# Side-chain changes in a minibinder against a Variovorax pilus chaperone-like protein

The target was a Variovorax protein containing a pili assembly chaperone N-terminal domain, and the sequence used may represent only part of it. The binder was a 92-residue minibinder. Nothing here was measured, as all structures and effects on binding came from computational prediction.

Target sequence: MRRTFLLGSALWAGLLLAPLPAAATSLSVAPLRIVLTPQRPVASLTMGNAEDTEVAVQAEVVAWSQQDGRDAYEPTRDVLVNPAIFRLPPGGRQIVRLGLRVPADATERSYRVFLRQLPRDQALPADGAEGAKVQTLLRIGVPVFVPPLQPRRALQWSLQADRGGRYKLVFDNQGSEHIQVTQLVVRREDGTELLRKSLSQYALAGQSAAIDIELPALPPDTRLQIEAATDAPEASSSATVRVPRAPATPR

Starting binder sequence: MALIRFEEELLKLTDDTITLRVRFFRGDSKKPFGEEELKFPYDEDLAEGLKNIVDQLASQGFDVELEVIITFPNGKKIRIKASTNNVTIKKE

The site consisted mainly of two extended stretches of the target, Ala23 to Ala30 and Lys133 to Gly141. The binder's first strand formed backbone hydrogen bonds with the former, and its fourth strand with the latter. Each mutant was built on and compared with the template, meaning the best design up to that point. All changes were in the binder.

## Glu7Phe and Glu8Leu

Both positions lay in the binder's first strand. Glu7 only grazed the target's Ala23 and Ala24, while Glu8 made a backbone hydrogen bond with Ala23 and also hydrogen-bonded to Thr136.

The mutant was predicted to bind worse and was set aside. Phe7 rested against Ala24, and Leu8 kept the backbone bond but lost the one to Thr136. Leucine has no polar side-chain group, which may explain the setback, though the changes were not separated.

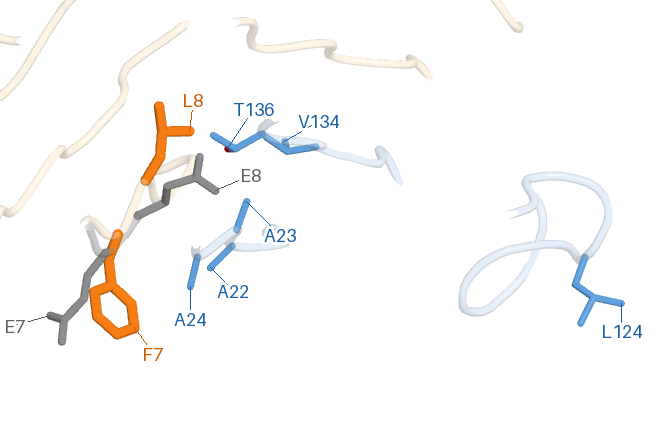
Glu7Phe and Glu8Leu near the target's Ala23, Ala24 and Thr136, with old side chains in gray, new ones in orange and target residues in blue. Dashes in these pictures mark polar contacts in a single prediction; the description keeps to bonds found in a majority of the models.

## Ser59Glu

Ser59, in the binder's first helix, made only glancing contact with the target's Ser198, outside the paired strands.

With glutamate here, the design was predicted to bind better, and it became the template. Glu59 lay against Ser198, and the binder's Ile4 gained contact with the target's Leu138. The longer side chain presumably reached a surface that serine could not.

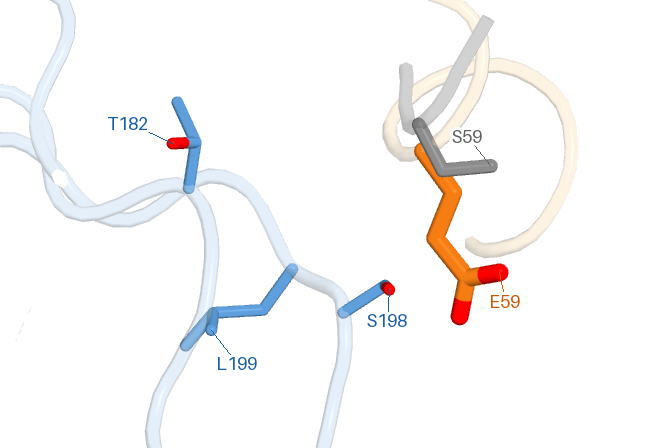
Ser59Glu with the target's Thr182, Ser198 and Leu199.

## Ile70Met and Phe72Leu

In the fourth strand, Ile70 brushed the target's Lys133 and Val134, and Phe72 brushed Gly131 and Ala132.

Predicted binding was worse, so the template stayed. Met70 settled against Val134, while Leu72 remained marginal. Elsewhere, some contacts formed and others disappeared, leaving no clear explanation.

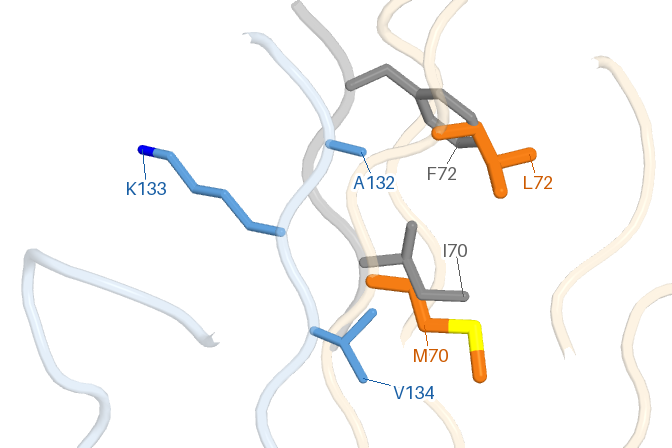
Ile70Met and Phe72Leu beside the target's Ala132, Lys133 and Val134.

## Glu7Tyr

In the current template, Glu7 of the first strand leaned on the target's Ala24.

Tyrosine alone gave a design predicted to bind far worse, and it was dropped. The binder moved on the target, leaving Tyr7 loosely beside Thr25 and Ser26. Its Ala2 and Ile4 lost their backbone bonds to the target's Val29 and Leu27. Together with the earlier phenylalanine mutant, this suggested that a large ring suited the position poorly.

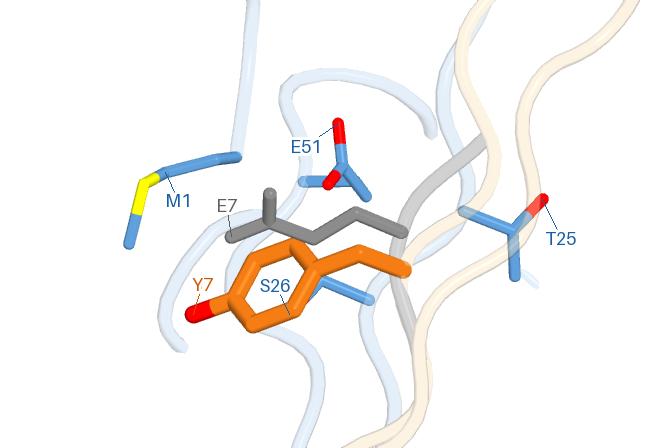
Glu7Tyr with the target's Met1, Thr25, Ser26 and Glu51, the old binder overlaid on the new pose.

## Ala2Ser and Ile4Leu

These residues sat near the start of the first strand. Ala2 made a backbone bond with the target's Val29 and touched Leu32. Ile4 made one with Leu27 and nestled against Leu138 and Ile140.

This pair was predicted to bind worse and was not kept. The binder shifted and both backbone bonds disappeared. Ser2 still touched Leu32, but Leu4 retained only faint contacts. Isoleucine branches close to the backbone and favors strands, so leucine may have held this segment less well, although serine could also have contributed.

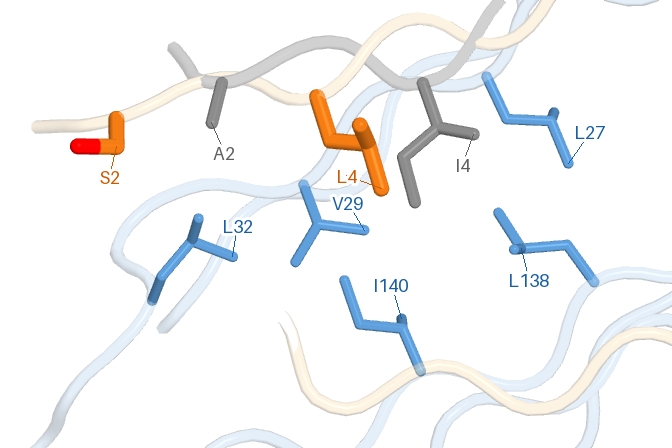
Ala2Ser and Ile4Leu among the target's Leu27, Val29, Leu32, Leu138 and Ile140.

## Leu13Arg and Glu67Leu

Leu13, at the far end of the first strand, touched the target's Ala132. Glu67, in the fourth strand, met Leu137 through a backbone bond.

The resulting design was predicted to bind far better and took over as the template. Arg13 lay along the target's Pro125 and Gly131 and hydrogen-bonded to the backbone of Glu130. Leu67 kept its backbone bond and added packing against Leu137. The binder's Leu10 also gained contact with the target's Leu124 and Pro125, and its Thr14 formed a backbone bond with Ala132, although some packing around Thr136 was lost.

Arginine's reach and hydrogen-bond donors plausibly helped secure the target loop, while leucine gave Leu137 a nonpolar partner. The gain could not be divided between them.

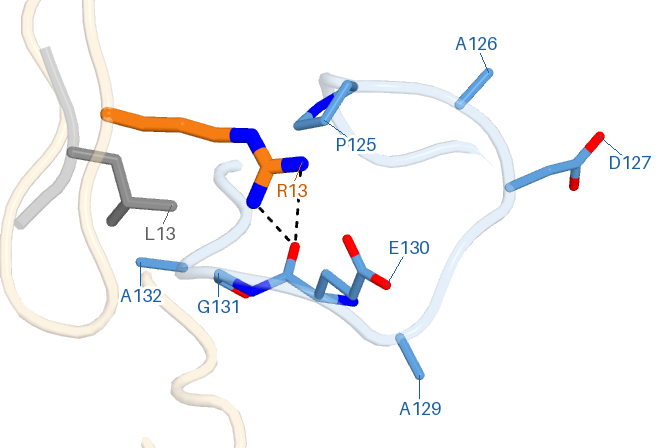
Leu13Arg beside the target loop containing Pro125, Glu130, Gly131 and Ala132.

## Leu3Met and Ile4Leu

Leu3 lay against the target's Leu27 and Ser28. Its first-strand neighbor Ile4 bonded to the Leu27 backbone and contacted Leu138 and Ile140.

The prediction was for much worse binding, and the template stood. Met3 kept only Ser28, and the strand slid by two residues. Leu4 now paired with the target's Val29, Phe6 with Leu27 and Glu8 with Thr25. The binder's Met1 lost contact with Ser28, Ala30 and Thr46. The new backbone bonds apparently did not compensate for losing the original alignment.

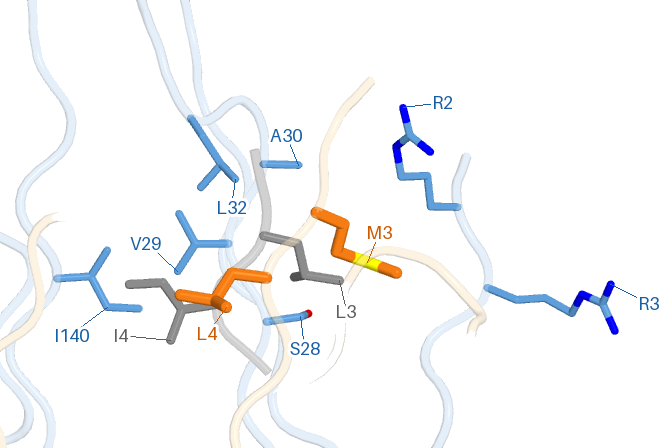
Leu3Met and Ile4Leu near the target's Ser28, Val29, Leu32 and Ile140, with the old binder superimposed on the new pose.

## Ala2Ser and Leu3Met

This mutant altered the same strand while retaining Ile4. Ala2 had engaged the target's Val29 and Leu32, and Leu3 had engaged Leu27 and Ser28.

It was predicted to bind far worse and was discarded. Ser2 lost the Val29 backbone bond and only skimmed the target, while Met3 again lacked the Leu27 contact. A polar serine beside Leu32 and a more flexible methionine may each have loosened the strand's tip.

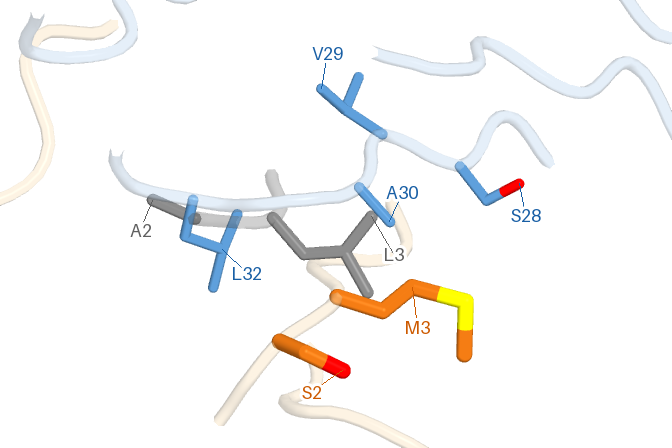
Ala2Ser and Leu3Met with the target's Ser28, Val29, Ala30 and Leu32, the old binder overlaid on the new pose.

## Leu3Ile and Leu66Phe

Leu3 contacted the target's Leu27 and Ser28 from the first strand, and Leu66 contacted Leu138 from the fourth.

Together, the changes were predicted to make binding worse, and neither was adopted. Phe66 preserved the Leu138 contact, but Ile3 only grazed Ser26, Leu27 and Ser28. Since methionine had also failed to hold Leu27, leucine's particular shape seemed to matter, though a cost from Phe66 remained possible.

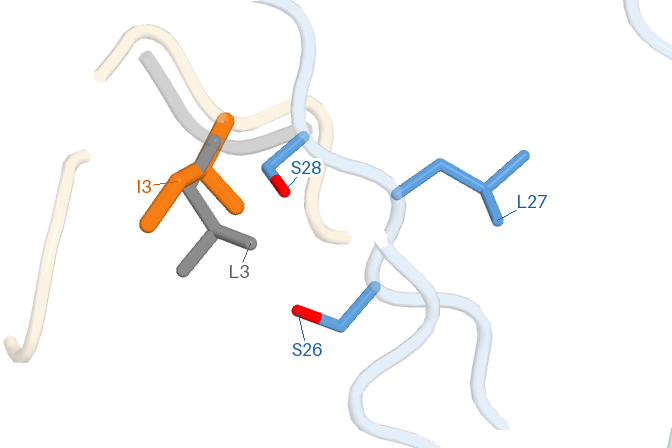
Leu3Ile beside the target's Ser26, Leu27 and Ser28.

## Ile4Leu and Glu8Ala

Ile4 linked the target's Leu27 with Leu138 and Ile140. Farther along the first strand, Glu8 hydrogen-bonded to Ala23 and Thr136.

Far worse binding was predicted, leaving the template in place. The binder was displaced, and Leu4 merely brushed Leu27 and Ser28. Ala8 touched Thr136 but made neither hydrogen bond. Every mutant carrying Ile4Leu had changed its placement on the target, which cast suspicion on that change, although it was never tested alone.

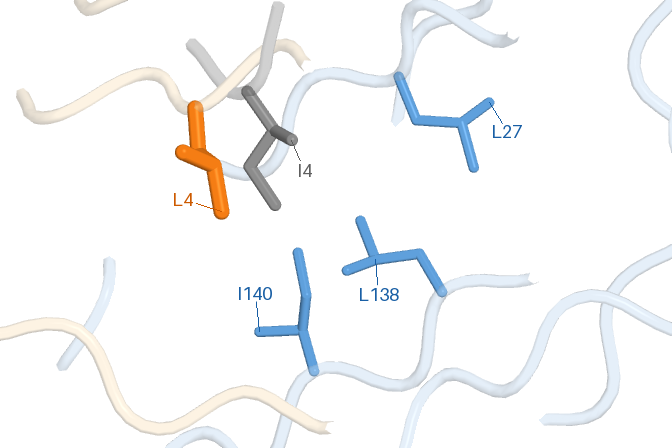
Ile4Leu with the target's Leu27, Leu138 and Ile140.

## Arg13Glu

Arg13, ending the first strand, lay along the target's Pro125 and Gly131 and bonded to the Glu130 backbone.

The charge-reversed mutant was predicted to bind far worse, so arginine stayed. Glu13 touched Gly131 and bonded to the Ala132 backbone instead. The binder's Leu10 lost the target's Leu124 and Pro125, and its Thr14 lost the backbone bond to Ala132. This single change supported a role for arginine in organizing the loop contacts. Glutamate is shorter, and its negative charge may also have been unwelcome near Glu130.

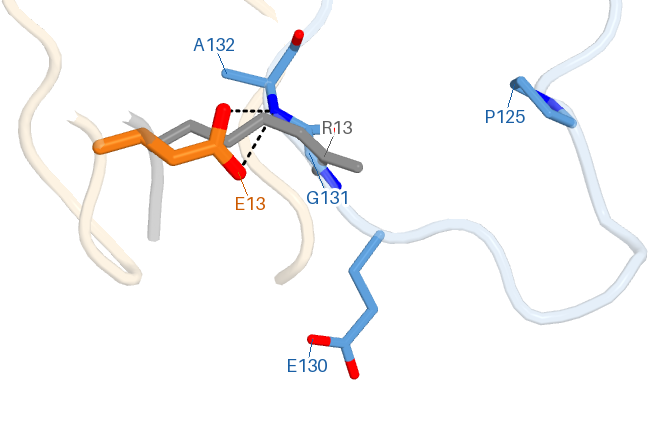
Arg13Glu with the target's Pro125, Glu130, Gly131 and Ala132.

## Asp15Ser and Glu65Gln

Asp15, in a binder loop, lightly touched the target's Gly131 and Ala132. Glu65, in the fourth strand, engaged Arg139 through a backbone bond, packing and a salt bridge.

This combination was predicted to bind much worse and went no further. Ser15 had no lasting target contact. Neutral Gln65 kept the backbone bond and packing but lost the salt bridge, a likely cost. The binder's Leu10 also parted from the target's Leu124 and Pro125, so the damage may have had several sources.

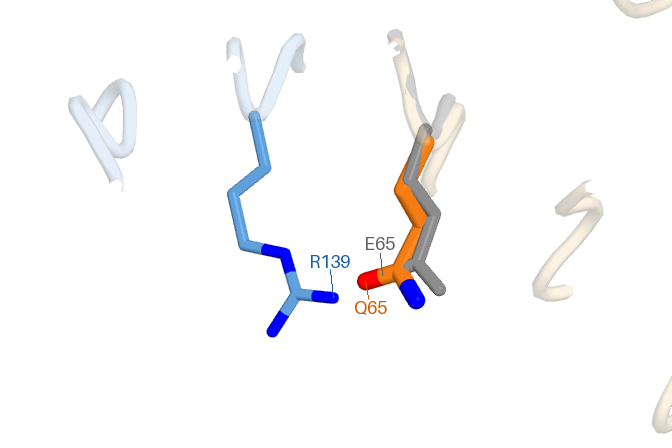
Glu65Gln beside the target's Arg139.

## Leu11Met and Ile69Met

Leu11, in the first strand, just reached the target's Leu20. Ile69, in the fourth, made a backbone bond with Gln135.

The double methionine mutant was predicted to bind far worse and was rejected. Met11 made no consistent target contact, while Met69 kept the backbone bond. Elsewhere, the binder's Thr14 lost its bond to the target's Ala132, and its Ile18 lost contact with Lys133. The small local differences did not explain so large a drop.

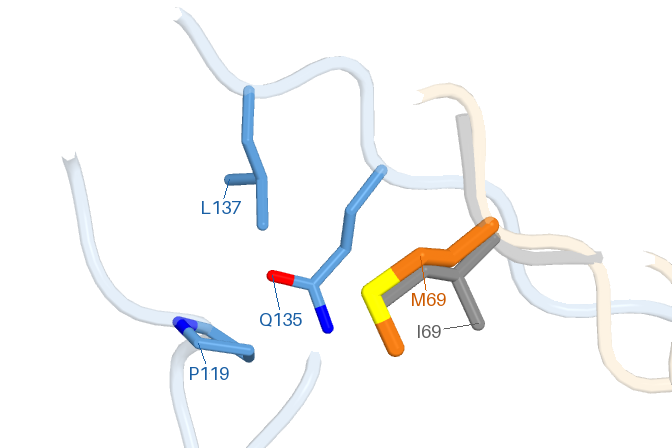
Ile69Met with the target's Pro119, Gln135 and Leu137.

## Ala2Ser and Thr71Glu

Ala2, in the first strand, bonded to the target's Val29 backbone and touched Leu32. Thr71, in the fourth, bonded to the Lys133 backbone.

Binding was predicted to be far worse, and the template was retained. Glu71 kept its backbone bond but formed no salt bridge with Lys133. The binder's Leu10 lost the target's Pro21, Leu124 and Pro125. Ser2 lacked the Val29 bond, as in every mutant containing it, making it a plausible but unisolated cause.

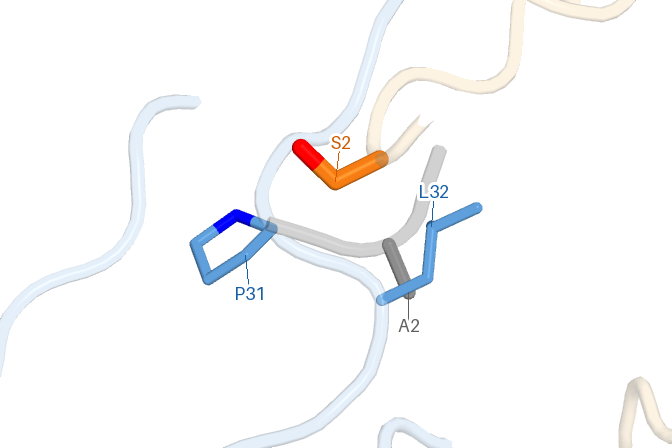
Ala2Ser near the target's Pro31 and Leu32, with the old binder laid over the new pose.

## Ile69Thr

Ile69 of the fourth strand met the target's Gln135 through a backbone bond.

Threonine was predicted to bind worse and was not carried forward. The backbone bond survived, while the target's Leu138 lost contact with the binder's Phe6 and gained it with Val64. Neither methionine nor threonine had broken the pairing, so isoleucine's combination of branching and nonpolar bulk may have supported the strand indirectly.

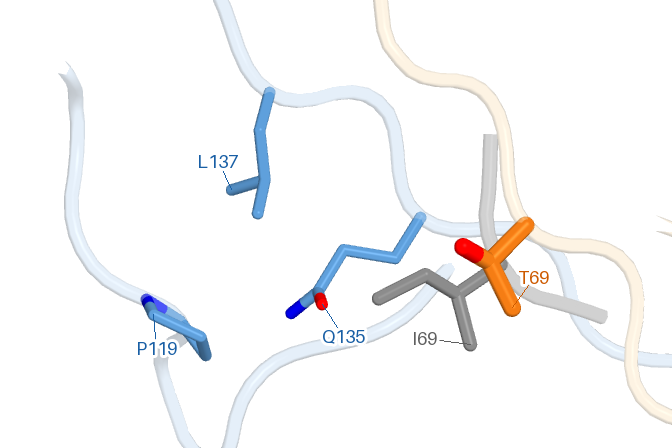
Ile69Thr with the target's Pro119, Gln135 and Leu137.

## The best design and what this target wants

The best design carried Leu13Arg, Ser59Glu and Glu67Leu. It was predicted to bind far better than the starting binder, and its interface was modelled with confidence.

Final binder sequence: MALIRFEEELLKRTDDTITLRVRFFRGDSKKPFGEEELKFPYDEDLAEGLKNIVDQLAEQGFDVELLVIITFPNGKKIRIKASTNNVTIKKE

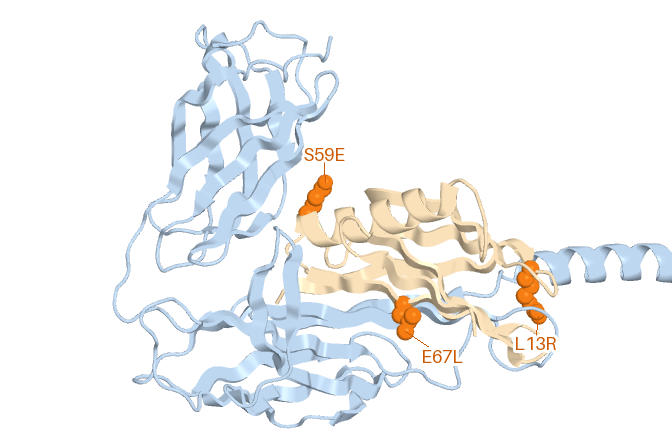
The whole final complex, with the target in pale blue, the binder in pale orange and side chains that differ from the start as orange spheres.

The predictions favored a binder that paired with both target strands in the original alignment. In the binder's first strand, that meant small, nonpolar Ala2 beside the target's Leu32, Leu3 against Leu27, and branched Ile4 against Leu138 and Ile140. They also favored Glu8 as a polar partner for the target's Thr136, and long, positive Arg13 along the Pro125 to Gly131 loop, supported by the binder's Leu10 and Thr14.

In the fourth strand, the favored design matched Asp63 and Glu65 to the target's Arg112 and Arg139, placed nonpolar Leu66 and Leu67 against Leu138 and Leu137, and kept isoleucine at position 69. Glu59 helped when introduced, although its Ser198 contact was not a steady feature of the final model.

The clearest things to avoid in the binder, each predicted to bind worse on its own, were tyrosine at position 7, glutamate at 13 and threonine at 69. Changes at positions 2 to 4 and neutralizing Glu65 were also disfavored, though only tested in combinations. Even conservative substitutions near the start of the first strand repeatedly came with lost packing or disrupted backbone pairing.